The target is a thiamine pyrophosphokinase from Bacteroidota, possibly a single domain of the enzyme. Its site consists mostly of loops, including the N-terminal segment, with short stretches of helix and strand.

Target sequence: MSSHHIVRENQEPALVIFDAHAIPFEKVQELLEWMPMIAVLYTQVEIVLGWGIKIDVVLVPAGEETSWTERTKDQQPIEVISFHINETPFSKAIALLLSRNIPAVNWLVTELQTLTGLIDFMGDAEVFVDNKRWSRVKSCRFEKWLPVGTALYIFPEYACSEISDGKFIVERDGVVVLQGEQVFWVGEEIV

The starting design is an 88-residue minibinder that faces this site with one helix and three strands: GVNVQAMSDDELLRYFERIAYRRVREKLRDVDYSDLEILELKVKEYESGGYLIYKTFIRARFRDRRDGGEEREIRVFDPFERFPIQNN

Every structure and binding outcome described here is a computational prediction, not a measurement. Swaps always name binder residues, and each mutant is built on and compared with the running best, initially the starting design.

The mutant Lys44→Gly/Asp78→Met/Phe80→Gln/Arg82→Thr is predicted to bind far worse. It has no reliable modelled placement, so only the old contacts offer clues. Lys44, on the first strand, hydrogen-bonds to the target's Asn10 and Met35 backbone and forms a salt bridge with its Glu12; glycine has no side chain for this. The other swaps alter the third strand where it meets target Ile53, Lys54, Gln75 and Gln76.

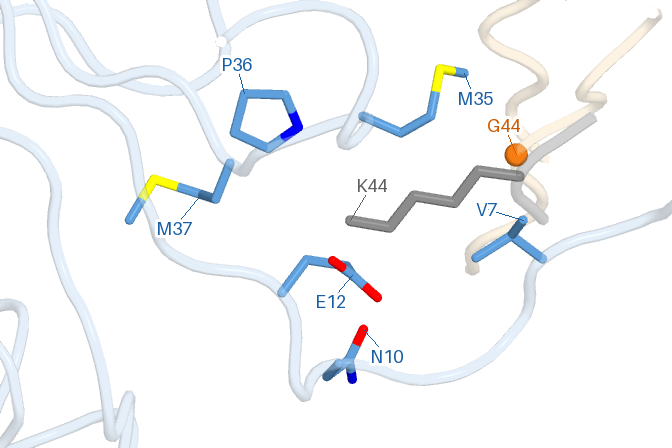
Lys44→Gly near target Asn10, Glu12 and Met35, with the old side chain gray, the new one orange and target residues blue. These views use one predicted model apiece and draw its polar contacts as dashes; only those that persist from model to model count as bonds in the text.

Lys42→Leu/Val43→Leu/Phe77→Tyr is computed to be unfavorable. Leu42 still lies against target His5 and Met35, Leu43 keeps its backbone pairing and adds contact with target Ile6, and Tyr77 covers the same target helix as phenylalanine. The binder's Lys44 loses its salt bridge to target Glu12, but the contacts offer no clear explanation.

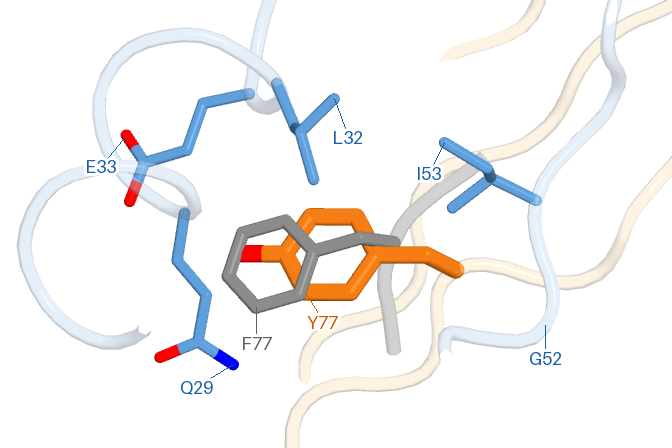
Phe77→Tyr beside target Gln29, Leu32 and Glu33.

Glu40→Leu/Leu41→Pro/Lys44→Gly/Pro79→Leu gives a large predicted loss, with no dependable pose. Leu41 pairs its backbone with target Ser3 and His5, as neighboring strands do in a sheet. Proline lacks the amide hydrogen and may disrupt that pairing, although the Lys44 side chain is also gone again.

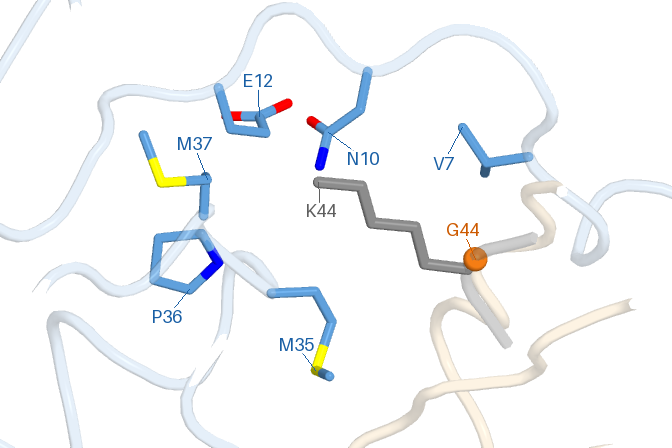
Lys44→Gly near target Val7, Asn10 and Met35.

Leu13→Phe/Leu39→Val/Asp78→Asn/Arg82→Lys is predicted to bind better and becomes the running best. On the third strand, Asp78 only rested against target Ile53. Asn78 also touches target Leu32 and Met35, hydrogen-bonds to the Leu32 backbone and pairs its own backbone with target Lys54. An amide can donate a hydrogen bond where a carboxylate cannot, which plausibly helps, though this swap is never tested alone. Lys82 preserves the bond to the target's Gln76 backbone, while Phe13 and Val39 engage less of the target's N-terminus than the leucines did.

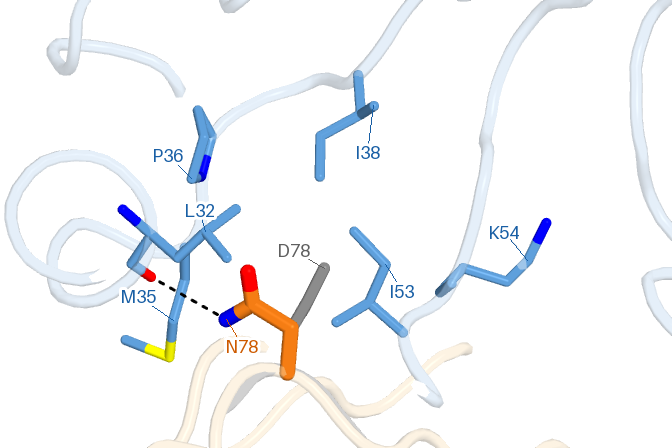
Asp78→Asn among target Leu32, Met35, Ile53 and Lys54.

With Ser48→Ala/Phe77→Tyr/Gln86→Arg, predicted binding is essentially unchanged, and the swaps are not kept. Ala48 settles against target Pro77, which serine only grazed. Tyr77 repeats the phenylalanine's contacts, and binder position 86, in a loop, engages the target in neither form.

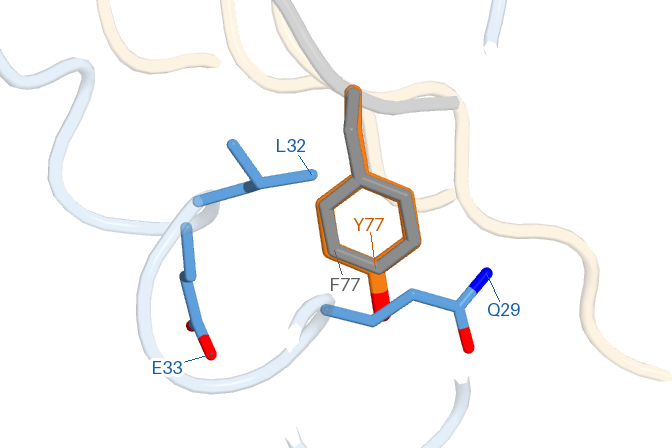
Phe77→Tyr with target Gln29, Leu32 and Glu33.

Lys44→His/Glu45→Asp/Phe77→Asp/Lys82→Arg is computed to be strongly unfavorable. His44 still touches target Val7 and Met35 but loses the hydrogen bonds to Asn10 and the Met35 backbone, perhaps for lack of reach. Asp45 retains the salt bridge to target Arg8 without the backbone pairing to Val7. Asp77 hydrogen-bonds to target Gln29, but trades an aromatic ring for a negative charge and leaves target Glu33.

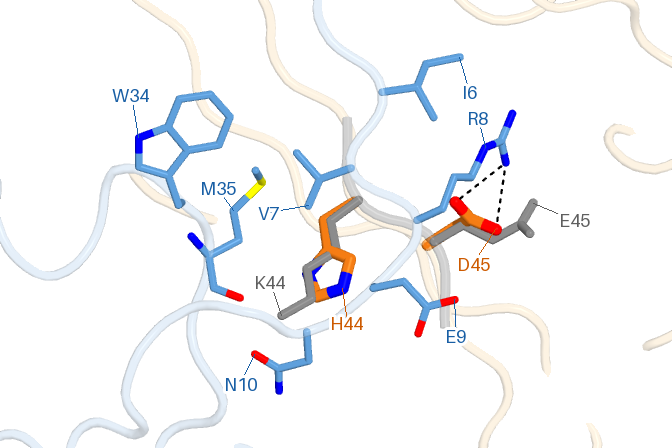
Lys44→His/Glu45→Asp near target Val7, Arg8, Asn10 and Met35.

A large predicted loss follows Asp10→Val/Phe13→Gln/Lys44→Glu/Ser48→Asp, and the binder cannot be placed with confidence. In the running best, the helix residues Asp10 and Phe13 both meet target His4, and valine cannot replace the aspartate's hydrogen bond. Glu44 reverses a charge and cannot donate hydrogen bonds as lysine does. Any of these could contribute.

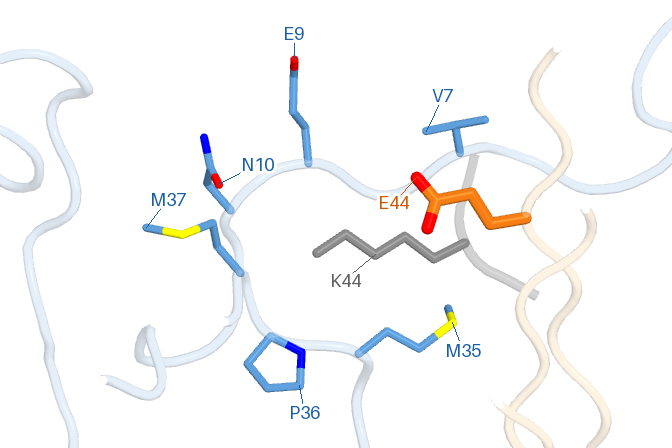
Lys44→Glu near target Glu9, Asn10 and Met35.

Lys42→Thr/Tyr51→Ile/Lys55→Arg is predicted to bind much worse, again without a trustworthy pose. Lys55, on the second strand, lies along target Met35 and Lys54, hydrogen-bonds to the Pro36 backbone and forms a salt bridge with Asp56. Arginine keeps the charge but has a broader tip that may fit poorly. The other swaps shorten side chains that touch target Met35 and Pro77.

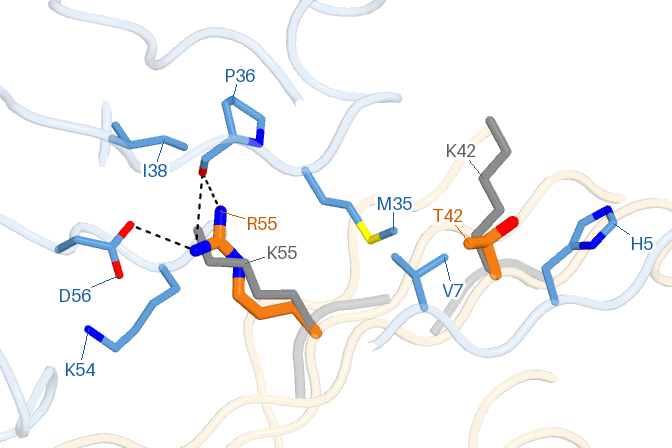
Lys55→Arg/Lys42→Thr around target Met35, Pro36, Lys54 and Asp56.

Ser48→Ala/Ile53→Val/Phe77→Tyr is a predicted gain and becomes the running best. The binder's Ala48 and Val53 both rest against target Pro77, Tyr77 keeps the helix contacts, and Lys42 now reaches target Trp34. Ala48 and Tyr77 made no net difference alongside Arg86, which points to the smaller Val53 or the retained Gln86. Since binder position 53 keeps the same partner, the reason remains unclear.

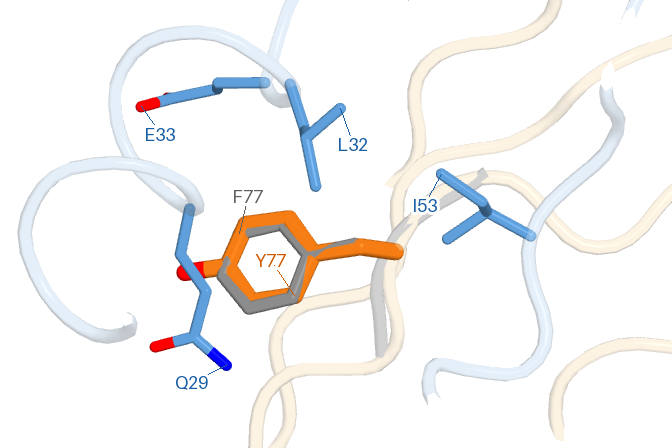
Phe77→Tyr beside target Gln29, Leu32, Glu33 and Ile53.

Val39→Met/Lys42→Phe/Lys55→Trp/Lys82→Tyr is computed to be highly unfavorable and yields no convincing complex. Aromatic rings replace lysines that form salt bridges with target Glu33 and Asp56 (from binder positions 42 and 55) and bond to its Gln76 backbone (from 82). Lost charge and added bulk are both plausible causes.

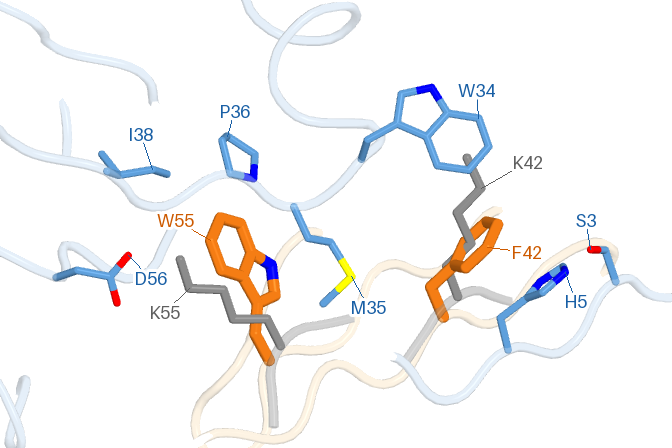
Lys55→Trp/Lys42→Phe near target Trp34, Met35, Pro36 and Asp56.

Glu37→Tyr/Ile38→Val/Phe80→Tyr is predicted to bind worse. Binder positions 37 and 38 make no lasting contact before or after. Tyr80 gains a hydrogen bond to target Gln75 and touches target Ile53, but the neighboring Asn78 loses its backbone pairing with target Lys54, and binder Asp10 its bond to target His4. The new hydrogen bond may not repay those losses.

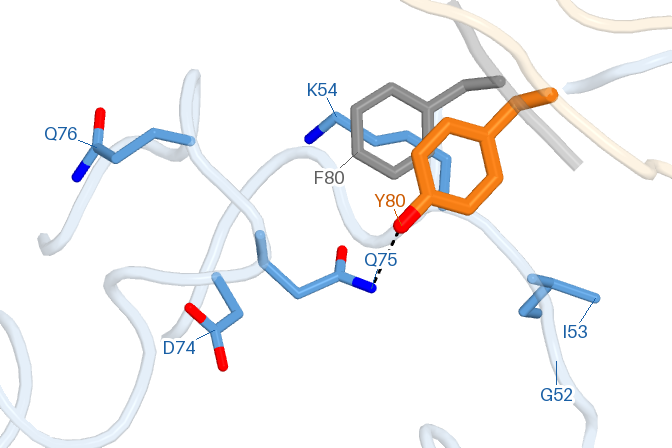
Phe80→Tyr among target Ile53, Lys54 and Gln75.

For Lys44→Ser/Lys55→Glu/Phe80→Tyr, the predicted loss is large. Ser44 retains only contact with target Met35. Glu55 puts a negative charge beside target Asp56, probably turning attraction into repulsion, and loses the bond to the Pro36 backbone. Tyr80 touches only target Lys54, and the binder's Asn78 loses its hydrogen bonds to the target backbone.

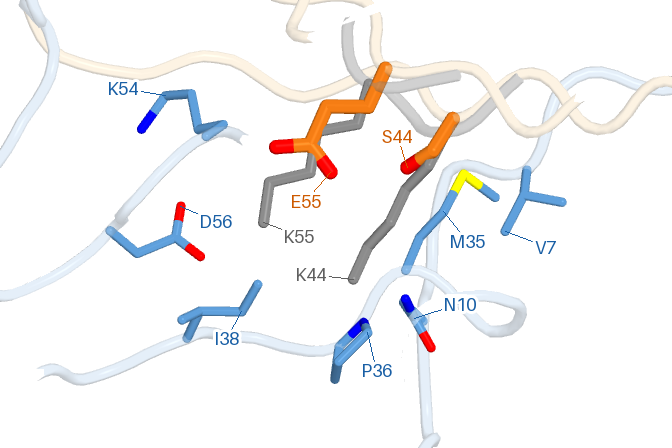
Lys55→Glu/Lys44→Ser near target Asn10, Met35, Pro36 and Asp56.

Asp10→Tyr/Phe13→Tyr/Val53→Arg/Lys82→Glu is predicted to bind far worse. Neither new tyrosine holds target His4, though Tyr13 stays against Ile6. Arg53 and Glu82 both touch target Pro77, but glutamate cannot donate lysine's hydrogen bond to the target's Gln76 backbone. The interface thus appears to loosen at both ends.

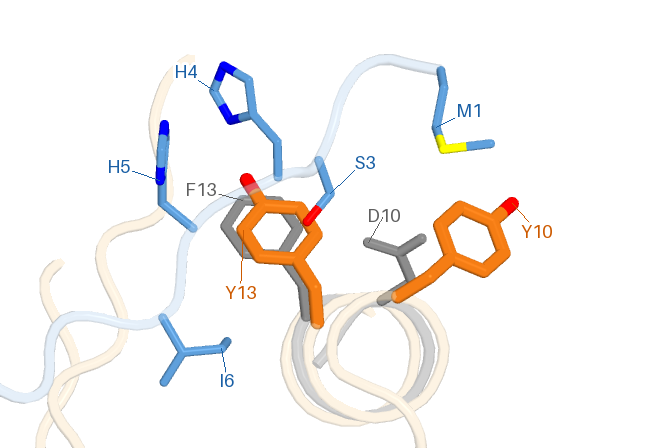
Phe13→Tyr/Asp10→Tyr beside target His4, His5 and Ile6.

Asp9→Met/Lys42→Phe/Lys44→Met/Glu45→Arg brings a steep predicted loss. Phe42 and Met44 find new neighbors along the target's N-terminal segment, but the former gives up the salt bridge to Glu33 and the latter the bonds to Asn10 and Met35. Met9 and Arg45 forfeit the salt bridges to target Arg8, and Arg45 loses the backbone pairing with target Val7. Extra nonpolar contact seems a poor substitute here.

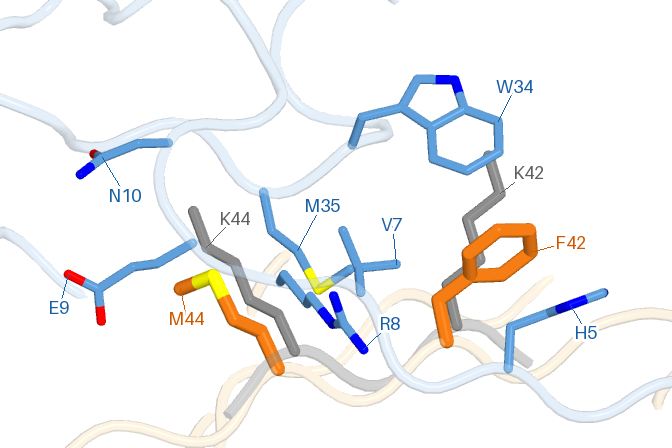
Lys44→Met/Lys42→Phe near target His5, Val7, Asn10, Trp34 and Met35.

Phe13→Trp/Glu45→Asp/Lys55→Arg is computed to be strongly unfavorable. Trp13 keeps target His4 and Ile6 as partners, and Asp45 and Arg55 keep their salt bridges. However, Asp45 no longer lies along target Arg8, and Arg55 exchanges its close fit against target Met35 for a hydrogen bond to that residue's backbone. The binder's Asp9 and Val43 also leave target Ile6. Shape may matter as well as charge, though these shifts hardly explain so large a loss.

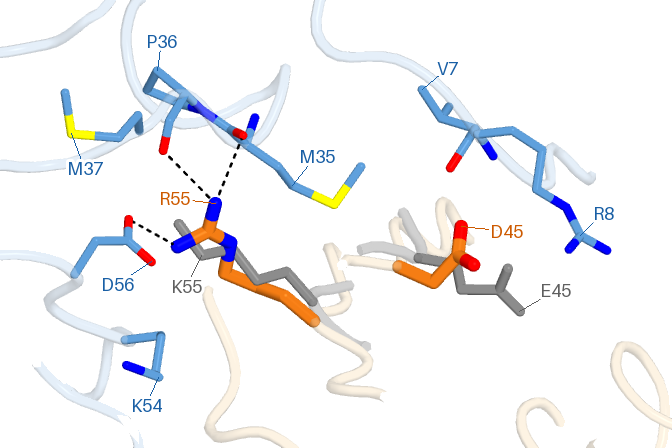
Lys55→Arg/Glu45→Asp around target Arg8, Met35, Pro36 and Asp56.

The overall best carries Leu13→Phe/Leu39→Val/Ser48→Ala/Ile53→Val/Phe77→Tyr/Asp78→Asn/Arg82→Lys. It is predicted to bind far better than the starting design, and its interface is modelled with confidence.

Final sequence: GVNVQAMSDDELFRYFERIAYRRVREKLRDVDYSDLEIVELKVKEYEAGGYLVYKTFIRARFRDRRDGGEEREIRVYNPFEKFPIQNN

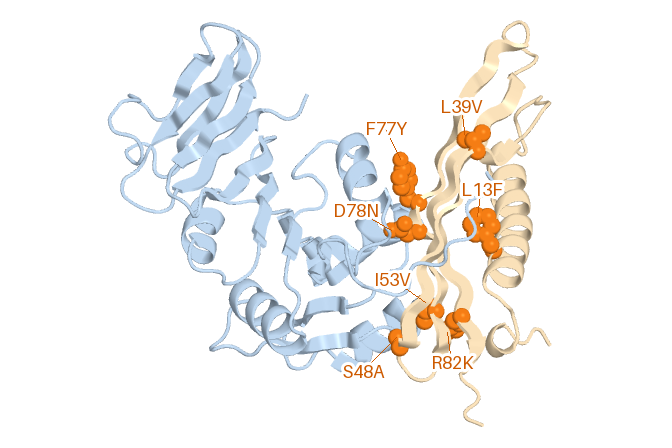
The final complex, with the target pale blue, the binder pale orange and side chains that differ from the start as orange spheres.

The predictions favor a binder whose first strand pairs with the target's backbone at Val7, with acidic Asp9 and Glu45 meeting target Arg8, and Asp10 and Phe13 meeting target His4. They favor lysines at binder positions 42, 44 and 55, whose long chains flank target Met35 while their tips reach target Glu33, Asn10 and Asp56, respectively. Every mutant that replaces one of these is predicted to bind worse, though always with other swaps present.

On the binder's third strand, the favored pattern is an aromatic ring at 77 against the target helix, Asn78 bonding to the target backbone, Phe80 beside target Lys54 and Gln75, and a hydrogen-bond donor such as lysine at 82. Small nonpolar Ala48 and Val53 join Tyr51 around target Pro77. The predictions argue against proline in the pairing strand, negative charge facing target Asp56, and trading the central lysines for short, acidic or bulky side chains, even arginine at 55.